# Edits to a minibinder against a But2 domain protein

The target was the ubiquitin 3 binding protein But2 C-terminal domain-containing protein from Dothideomycetes.

Target sequence: MHLSTILSTTALVAVASAAPTTGAAPLAPRSCSVAFPSTIVSLDQKAPTTASGKTLKIRTSQDQGGNGREAMEIAFTDIPANAYGCQLELYLPAGTAVTNSGSSQVNTYLLNGDISAQDTWMKAPAKGSLFGTTNVYADPKQPTKIVVNSLQCKPKLNFRVEIASQTEWGVMAFAQQNPPSTQPVGYRMTYNC

Starting minibinder: NDYRRERRRKLQQIRDLLREARAYGVEEDAIEIVRDFANRAPNNRGLDHIIKAAQKILDMAQQ

Predicted starting complex, target first:
Amino acid sequence: MHLSTILSTTALVAVASAAPTTGAAPLAPRSCSVAFPSTIVSLDQKAPTTASGKTLKIRTSQDQGGNGREAMEIAFTDIPANAYGCQLELYLPAGTAVTNSGSSQVNTYLLNGDISAQDTWMKAPAKGSLFGTTNVYADPKQPTKIVVNSLQCKPKLNFRVEIASQTEWGVMAFAQQNPPSTQPVGYRMTYNC
Amino acid sequence: NDYRRERRRKLQQIRDLLREARAYGVEEDAIEIVRDFANRAPNNRGLDHIIKAAQKILDMAQQ
Repeated sequence: MHLSTILSTTALVAVASAAPTTGAAPLAPRSCSVAFPSTIVSLDQKAPTTASGKTLKIRTSQDQGGNGREAMEIAFTDIPANAYGCQLELYLPAGTAVTNSGSSQVNTYLLNGDISAQDTWMKAPAKGSLFGTTNVYADPKQPTKIVVNSLQCKPKLNFRVEIASQTEWGVMAFAQQNPPSTQPVGYRMTYNC
Repeated sequence: NDYRRERRRKLQQIRDLLREARAYGVEEDAIEIVRDFANRAPNNRGLDHIIKAAQKILDMAQQ
């Protein structure tokens, strides 16, 4: 059915959802599996040889002129070998506190190497191809789902996130919350949808 | 001097906004993120951007 397939874009409901919820496929489609980042690392140009270690604070920033940057590395390592239909997205429940000001749009890049908790600004995997560009925001009354892009699943997927502008001051930040938190927040990988 | 006095005023404004946001239930990691950006800001113009970010967080929490 050509027209109904086009209408079945459940990822574009104004309310972000981790599972099919409204107007989606007939009978709940097979439940999407969801993976959360196993490792998140901050890179800081102002402390270029200092490793942040693992963190749950998502922080991207730069000063006017594109200086003093902070970037994030994000890895998923628990994706099953036979998984398909991987999609990187953000899920931000109603009322999620997002710090965004100035030029806060972010680029997400694939990384060709695995990230490490010991990574620093000076010693980290090089950026690969641009994977997506997003504005990160939350709504006070409804959840928000933001799709970055889709890719072929691999057991390990590694990303870098940074302010998209090369010159303008900006910040985008929020607190990632992974299971077993009762309300997960932030970056996630959906697959087998 | 005037620059440092203005910086102290803006930092205090941010602290006051964050205190109020915490009172409205904003979780501590989000509060820490904004405070850390305020301390990182290189000048008073940068602090103005962080004031705006803190105000948005407070406004959302009050809705």

All structures and outcomes were computed rather than measured, with each effect judged by a score of the predicted interface.

1. K52I, in binder helix 3, scored above the starting design and was carried forward. The lysine had no consistent contact with the target, and the isoleucine only grazed target S101. Removing a charge at the edge of the interface may have helped, although so light a contact explained little.

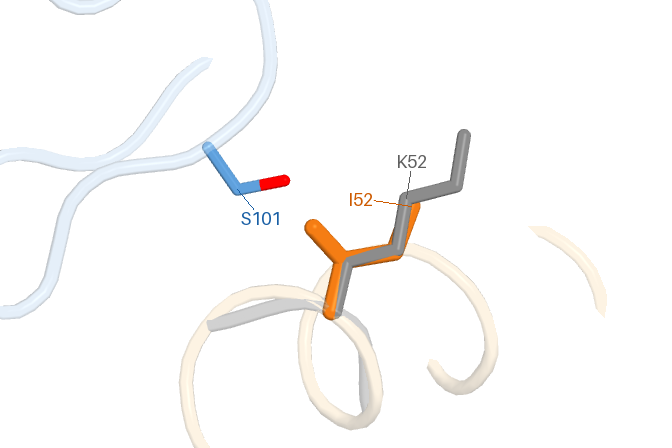
K52I beside target S101, with the old side chain in gray, the new one in orange and the target in blue. Dashes in these pictures mark polar contacts in a single prediction; some don't hold up in repeat predictions, and the text doesn't count them.

2. H49Y, also in helix 3, scored far below the best design so far. The histidine had hydrogen-bonded through its backbone to target S101 and rested against target W169. With tyrosine, the binder could not be placed reliably on the target, and the earlier contacts did not show why.

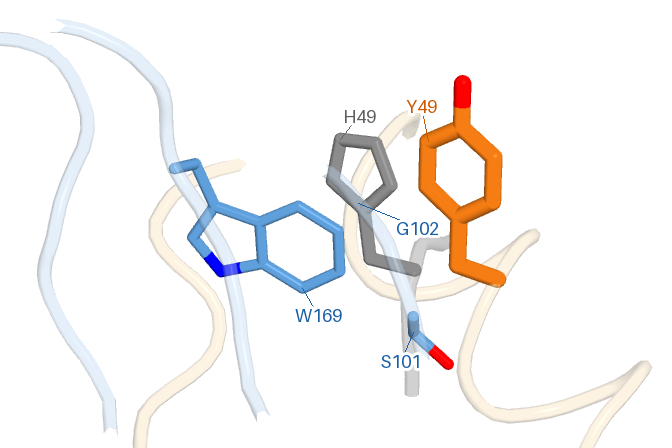
H49Y with target S101, G102 and W169.

3. V34T in helix 2 and M60S in helix 3 together were far inferior by the score. T34 stayed against target T99 and added a hydrogen bond to it, but S60 only brushed target G95 and P140, where methionine had covered both and A138. Elsewhere, binder R40, P42 and I57 lost contacts with target G68, D63 and T99, respectively. Lost methionine packing was a plausible cause, though this variant did not separate the edits.

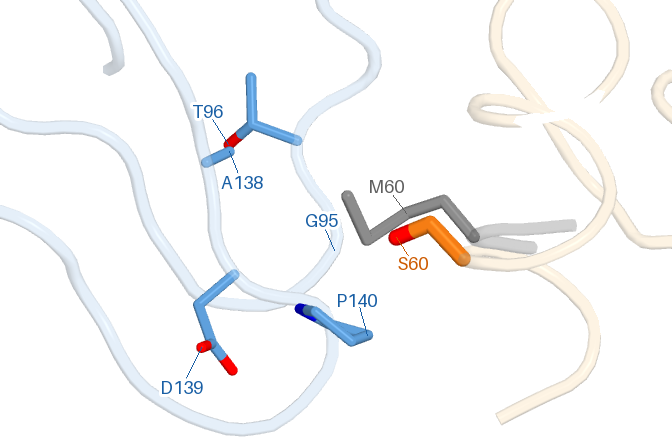
M60S with target G95, T96, A138, D139 and P140.

4. K56Q, in helix 3, was expected to give a much weaker binder. The lysine had formed hydrogen bonds to both the backbone and the side chain of target N100. Glutamine is shorter and uncharged and probably could not reproduce them, although the modelled complex was too uncertain to confirm this.

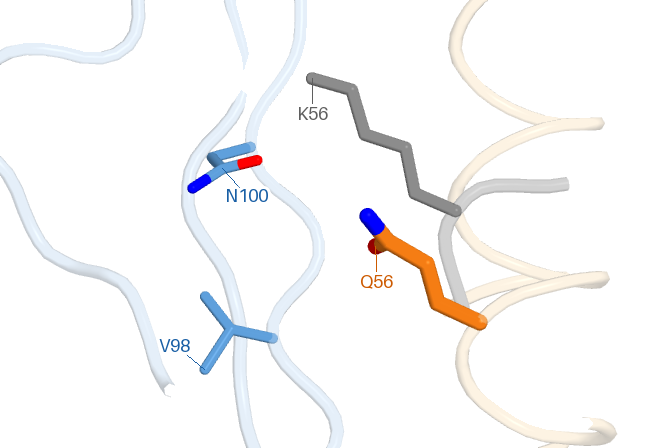
K56Q with target V98 and N100.

5. E27P, in the loop before helix 2, and I57K, in helix 3, together scored far below the best design so far. E27 had only skimmed target A175 and Q177, whereas I57 had lain along target A97, V98 and T99. No dependable binding mode emerged. A charge on that largely nonpolar patch was a likely penalty, but proline could also have distorted the loop.

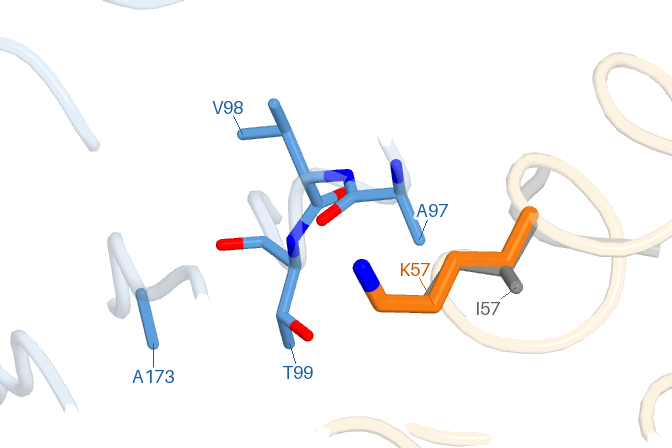
I57K laid onto the earlier design's pose, with target A97, V98, T99 and A173.

6. N43D, in the loop before helix 3, combined with H49Y was superior by the score, and both edits were kept alongside K52I. Y49 retained the backbone hydrogen bond to target S101 and extended its packing from target W169 to S101 and G102. Position 43 had no lasting target contact before or after. Since only N43D distinguished this design from variant 2, the tyrosine appeared to depend on the aspartate, perhaps through an effect on loop shape or charge.

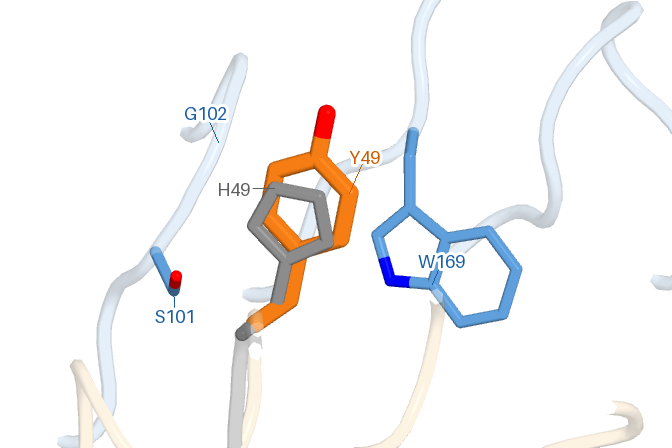
H49Y with target S101, G102 and W169.

7. M60S, this time alone, was expected to make a much weaker binder. The methionine had spanned target G95 and the loop residues A138, D139 and P140, and without it the binder's placement became uncertain. Serine was probably too short and polar to cover that surface, which suggested that it had also contributed to the loss in variant 3.

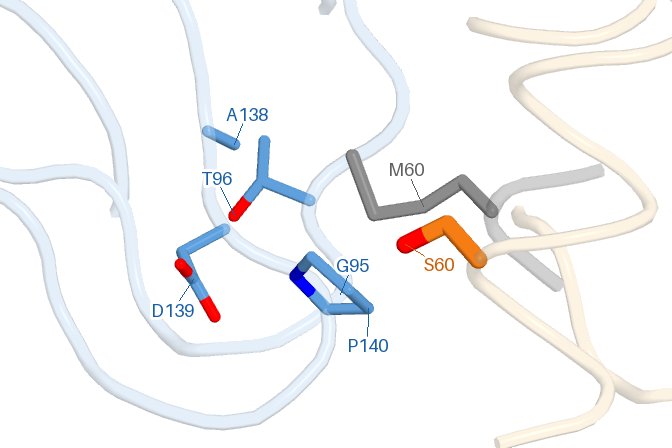
M60S near target G95, T96, A138, D139 and P140.

8. F37D, in helix 2, scored far below the best design so far. The phenylalanine had sat across the target's strands, against R59, S61, T99, V171 and A173. The variant gave no trustworthy complex. Any attraction between aspartate and target R59 apparently could not replace the broad packing of an aromatic ring.

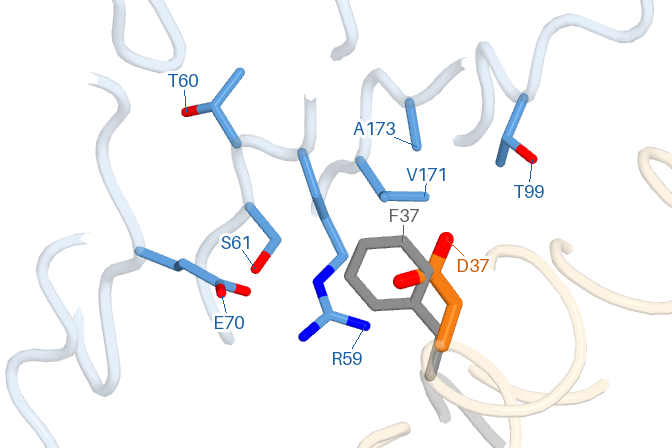
F37D with target R59, T60, S61, E70, T99, V171 and A173.

9. By the score, P42N in the loop between helices 2 and 3 was far inferior. The proline had leaned on target D63, while the asparagine variant had no well-defined position on the target. Proline restricts the backbone, so the edit may have loosened the loop as well as disturbing that contact.

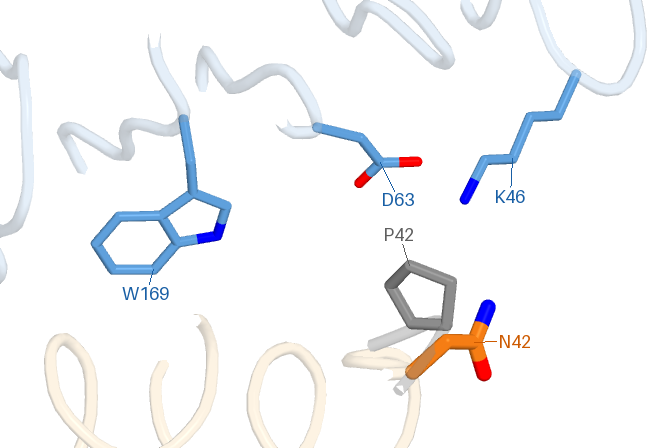
P42N with target K46, D63 and W169.

10. D43Y, in the same loop, scored far below the best design so far. The aspartate had no persistent target contact, yet replacing it left the complex uncertain, so contacts did not explain the loss. The result agreed with variants 2 and 6, in that Y49 had fared well only when accompanied by D43.

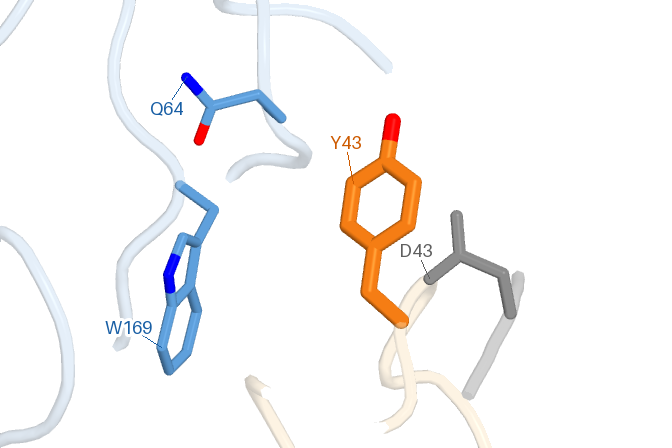
D43Y with target Q64 and W169.

11. The F37E variant was expected to be a much weaker binder. It removed the ring that had covered the target's strands, including nonpolar V171 and A173, and no reliable arrangement was predicted. Glutamate reaches further than aspartate but also failed, suggesting that this site needed nonpolar bulk more than length.

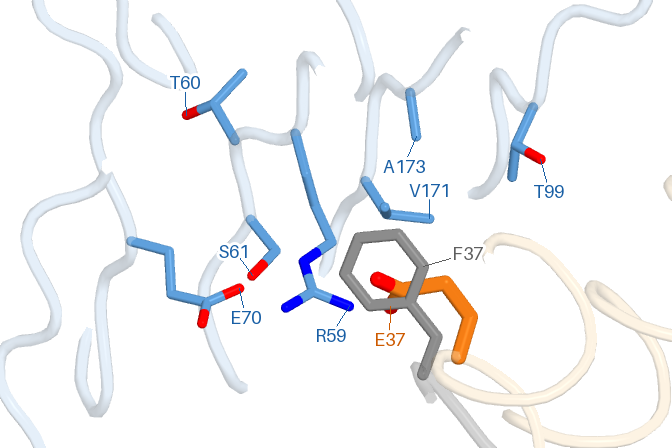
F37E with target R59, T60, S61, E70, T99, V171 and A173.

12. A53G, in the middle of helix 3, was far inferior by the score. The alanine had made only light contact with target T99, N100 and S101, but the glycine variant could not be positioned with confidence. Glycine favors helices less than alanine does, so it may have unsettled the helix carrying binder Y49, K56 and I57.

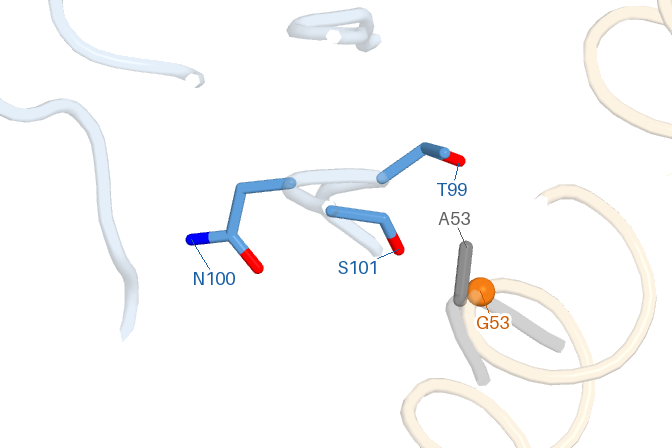
A53G with target T99, N100 and S101.

13. With M60K, the design scored far below the best design so far. No credible counterpart emerged to the methionine's packing against target G95, A138, D139 and P140. Lysine has comparable reach and might have paired with target D139, so the loss pointed to a preference for a nonpolar side chain.

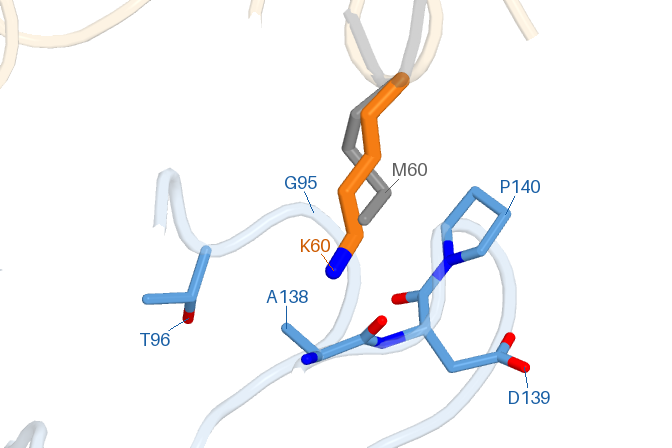
M60K laid onto the earlier design's pose, with target G95, T96, A138, D139 and P140.

14. V26F, in the loop before helix 2, together with M60T was expected to yield a much weaker binder. V26 had just reached target A97, M60 had bridged target G95 and the A138 to P140 loop, and the new contacts could not be established. Short, branched threonine fitted the pattern of losses at position 60, though crowding by the phenylalanine could not be excluded.

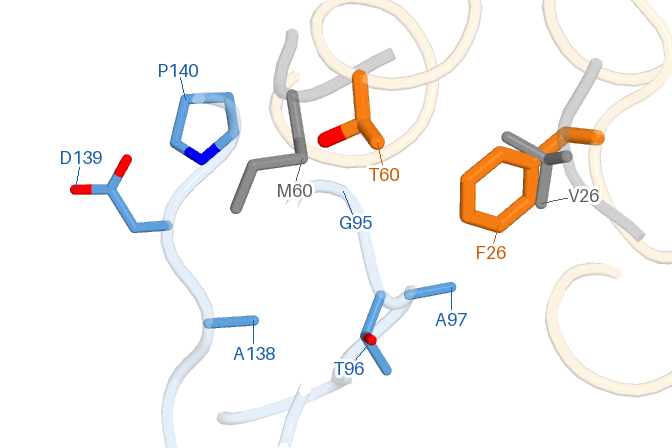
M60T and V26F with target G95, T96, A97, A138, D139 and P140.

15. D59N, late in helix 3, scored above the best design so far and was carried forward. Neither residue engaged the target consistently, so contacts did not account for the gain. Removing a negative charge near the helix's C-terminal end, where such charges are generally unfavorable, may have steadied the segment holding M60.

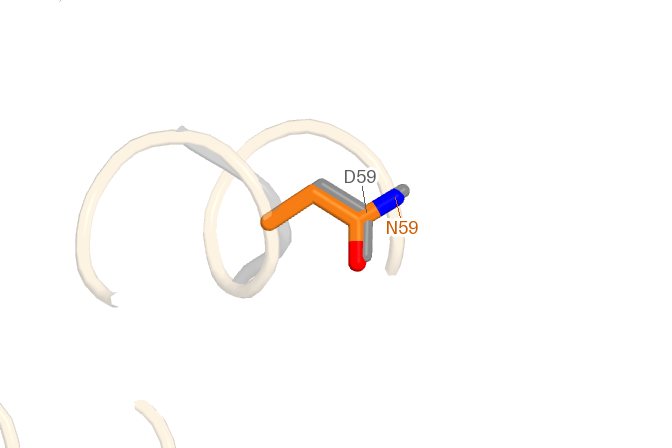
D59N, with no target residue close enough to be drawn.

16. I33W in helix 2 paired with A53H in helix 3 was far inferior by the score. I33 had fitted against target K57, F174 and A175, and A53 had lightly met target T99, N100 and S101. The variant's binding mode was unresolved. Both edits added bulk facing the target, and either could have held the helices away from it.

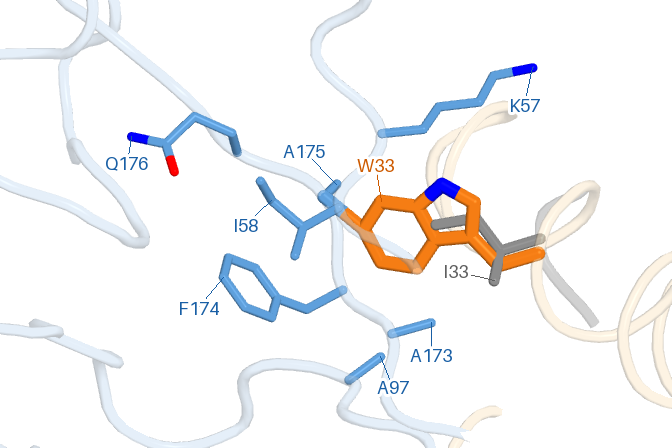
I33W with target K57, I58, A97, A173, F174, A175 and Q176.

17. P42V was expected to produce a much weaker binder. The proline that had rested on target D63 was again removed, and the predicted complex was again unreliable. Because nonpolar valine of similar size failed as asparagine had, proline's constraint on the loop seemed more important than its nonpolar surface.

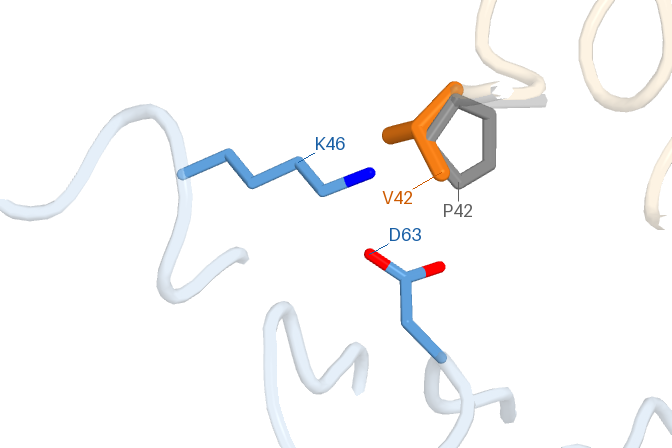
P42V with target K46 and D63.

18. A30S, early in helix 2, scored about level with the best design so far and was not kept. Alanine had grazed target A97, and serine added only an equally faint contact with target A175. This peripheral position appeared to accept either small side chain.

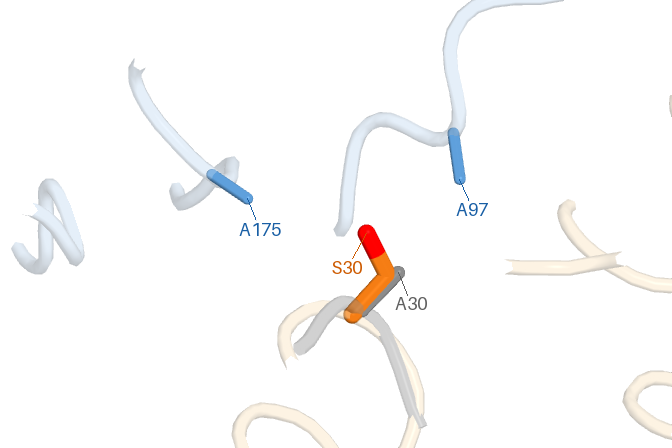
A30S with target A97 and A175.

The best design overall was variant 15, which carried N43D, H49Y, K52I and D59N. It scored far above the starting design, and its interface was predicted with confidence.

Final minibinder: NDYRRERRRKLQQIRDLLREARAYGVEEDAIEIVRDFANRAPDNRGLDYIIIAAQKILNMAQQ

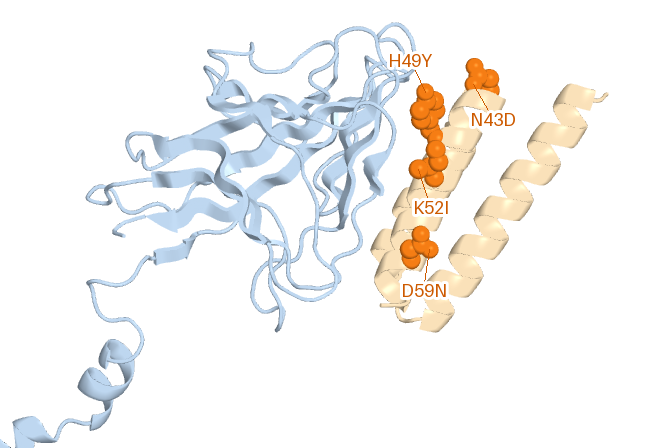
The whole final complex, with the target in pale blue, the binder in pale orange and the side chains that differ from the start as orange spheres.

The predictions favored a binder that laid nonpolar side chains from two helices across the target's strands and neighboring loops. On helix 2, these were aromatic F37 over target R59, S61, T99, V171 and A173, with I33 and V34 alongside. On helix 3, they were I50 at target W169, I57 along target A97 to T99, and the long, uncharged M60 between target G95 and P140. I33, V34 and I57 were changed only in paired edits, and I50 not at all, so their individual requirements remained open.

Around this core, the predictions favored lysine at binder position 56 for hydrogen bonds to target N100, proline at 42 and alanine at 53. Tyrosine at 49 was favored only with aspartate at 43, and uncharged I52 and N59 helped despite little or no target contact. Salt bridges from binder E32 to target K57 and from binder R40 to target D44 and E70 persisted but were not tested. By the score, the changes to avoid were acidic residues at 37, short polar or charged residues at 60, glutamine at 56, glycine at 53 and replacement of P42 or D43.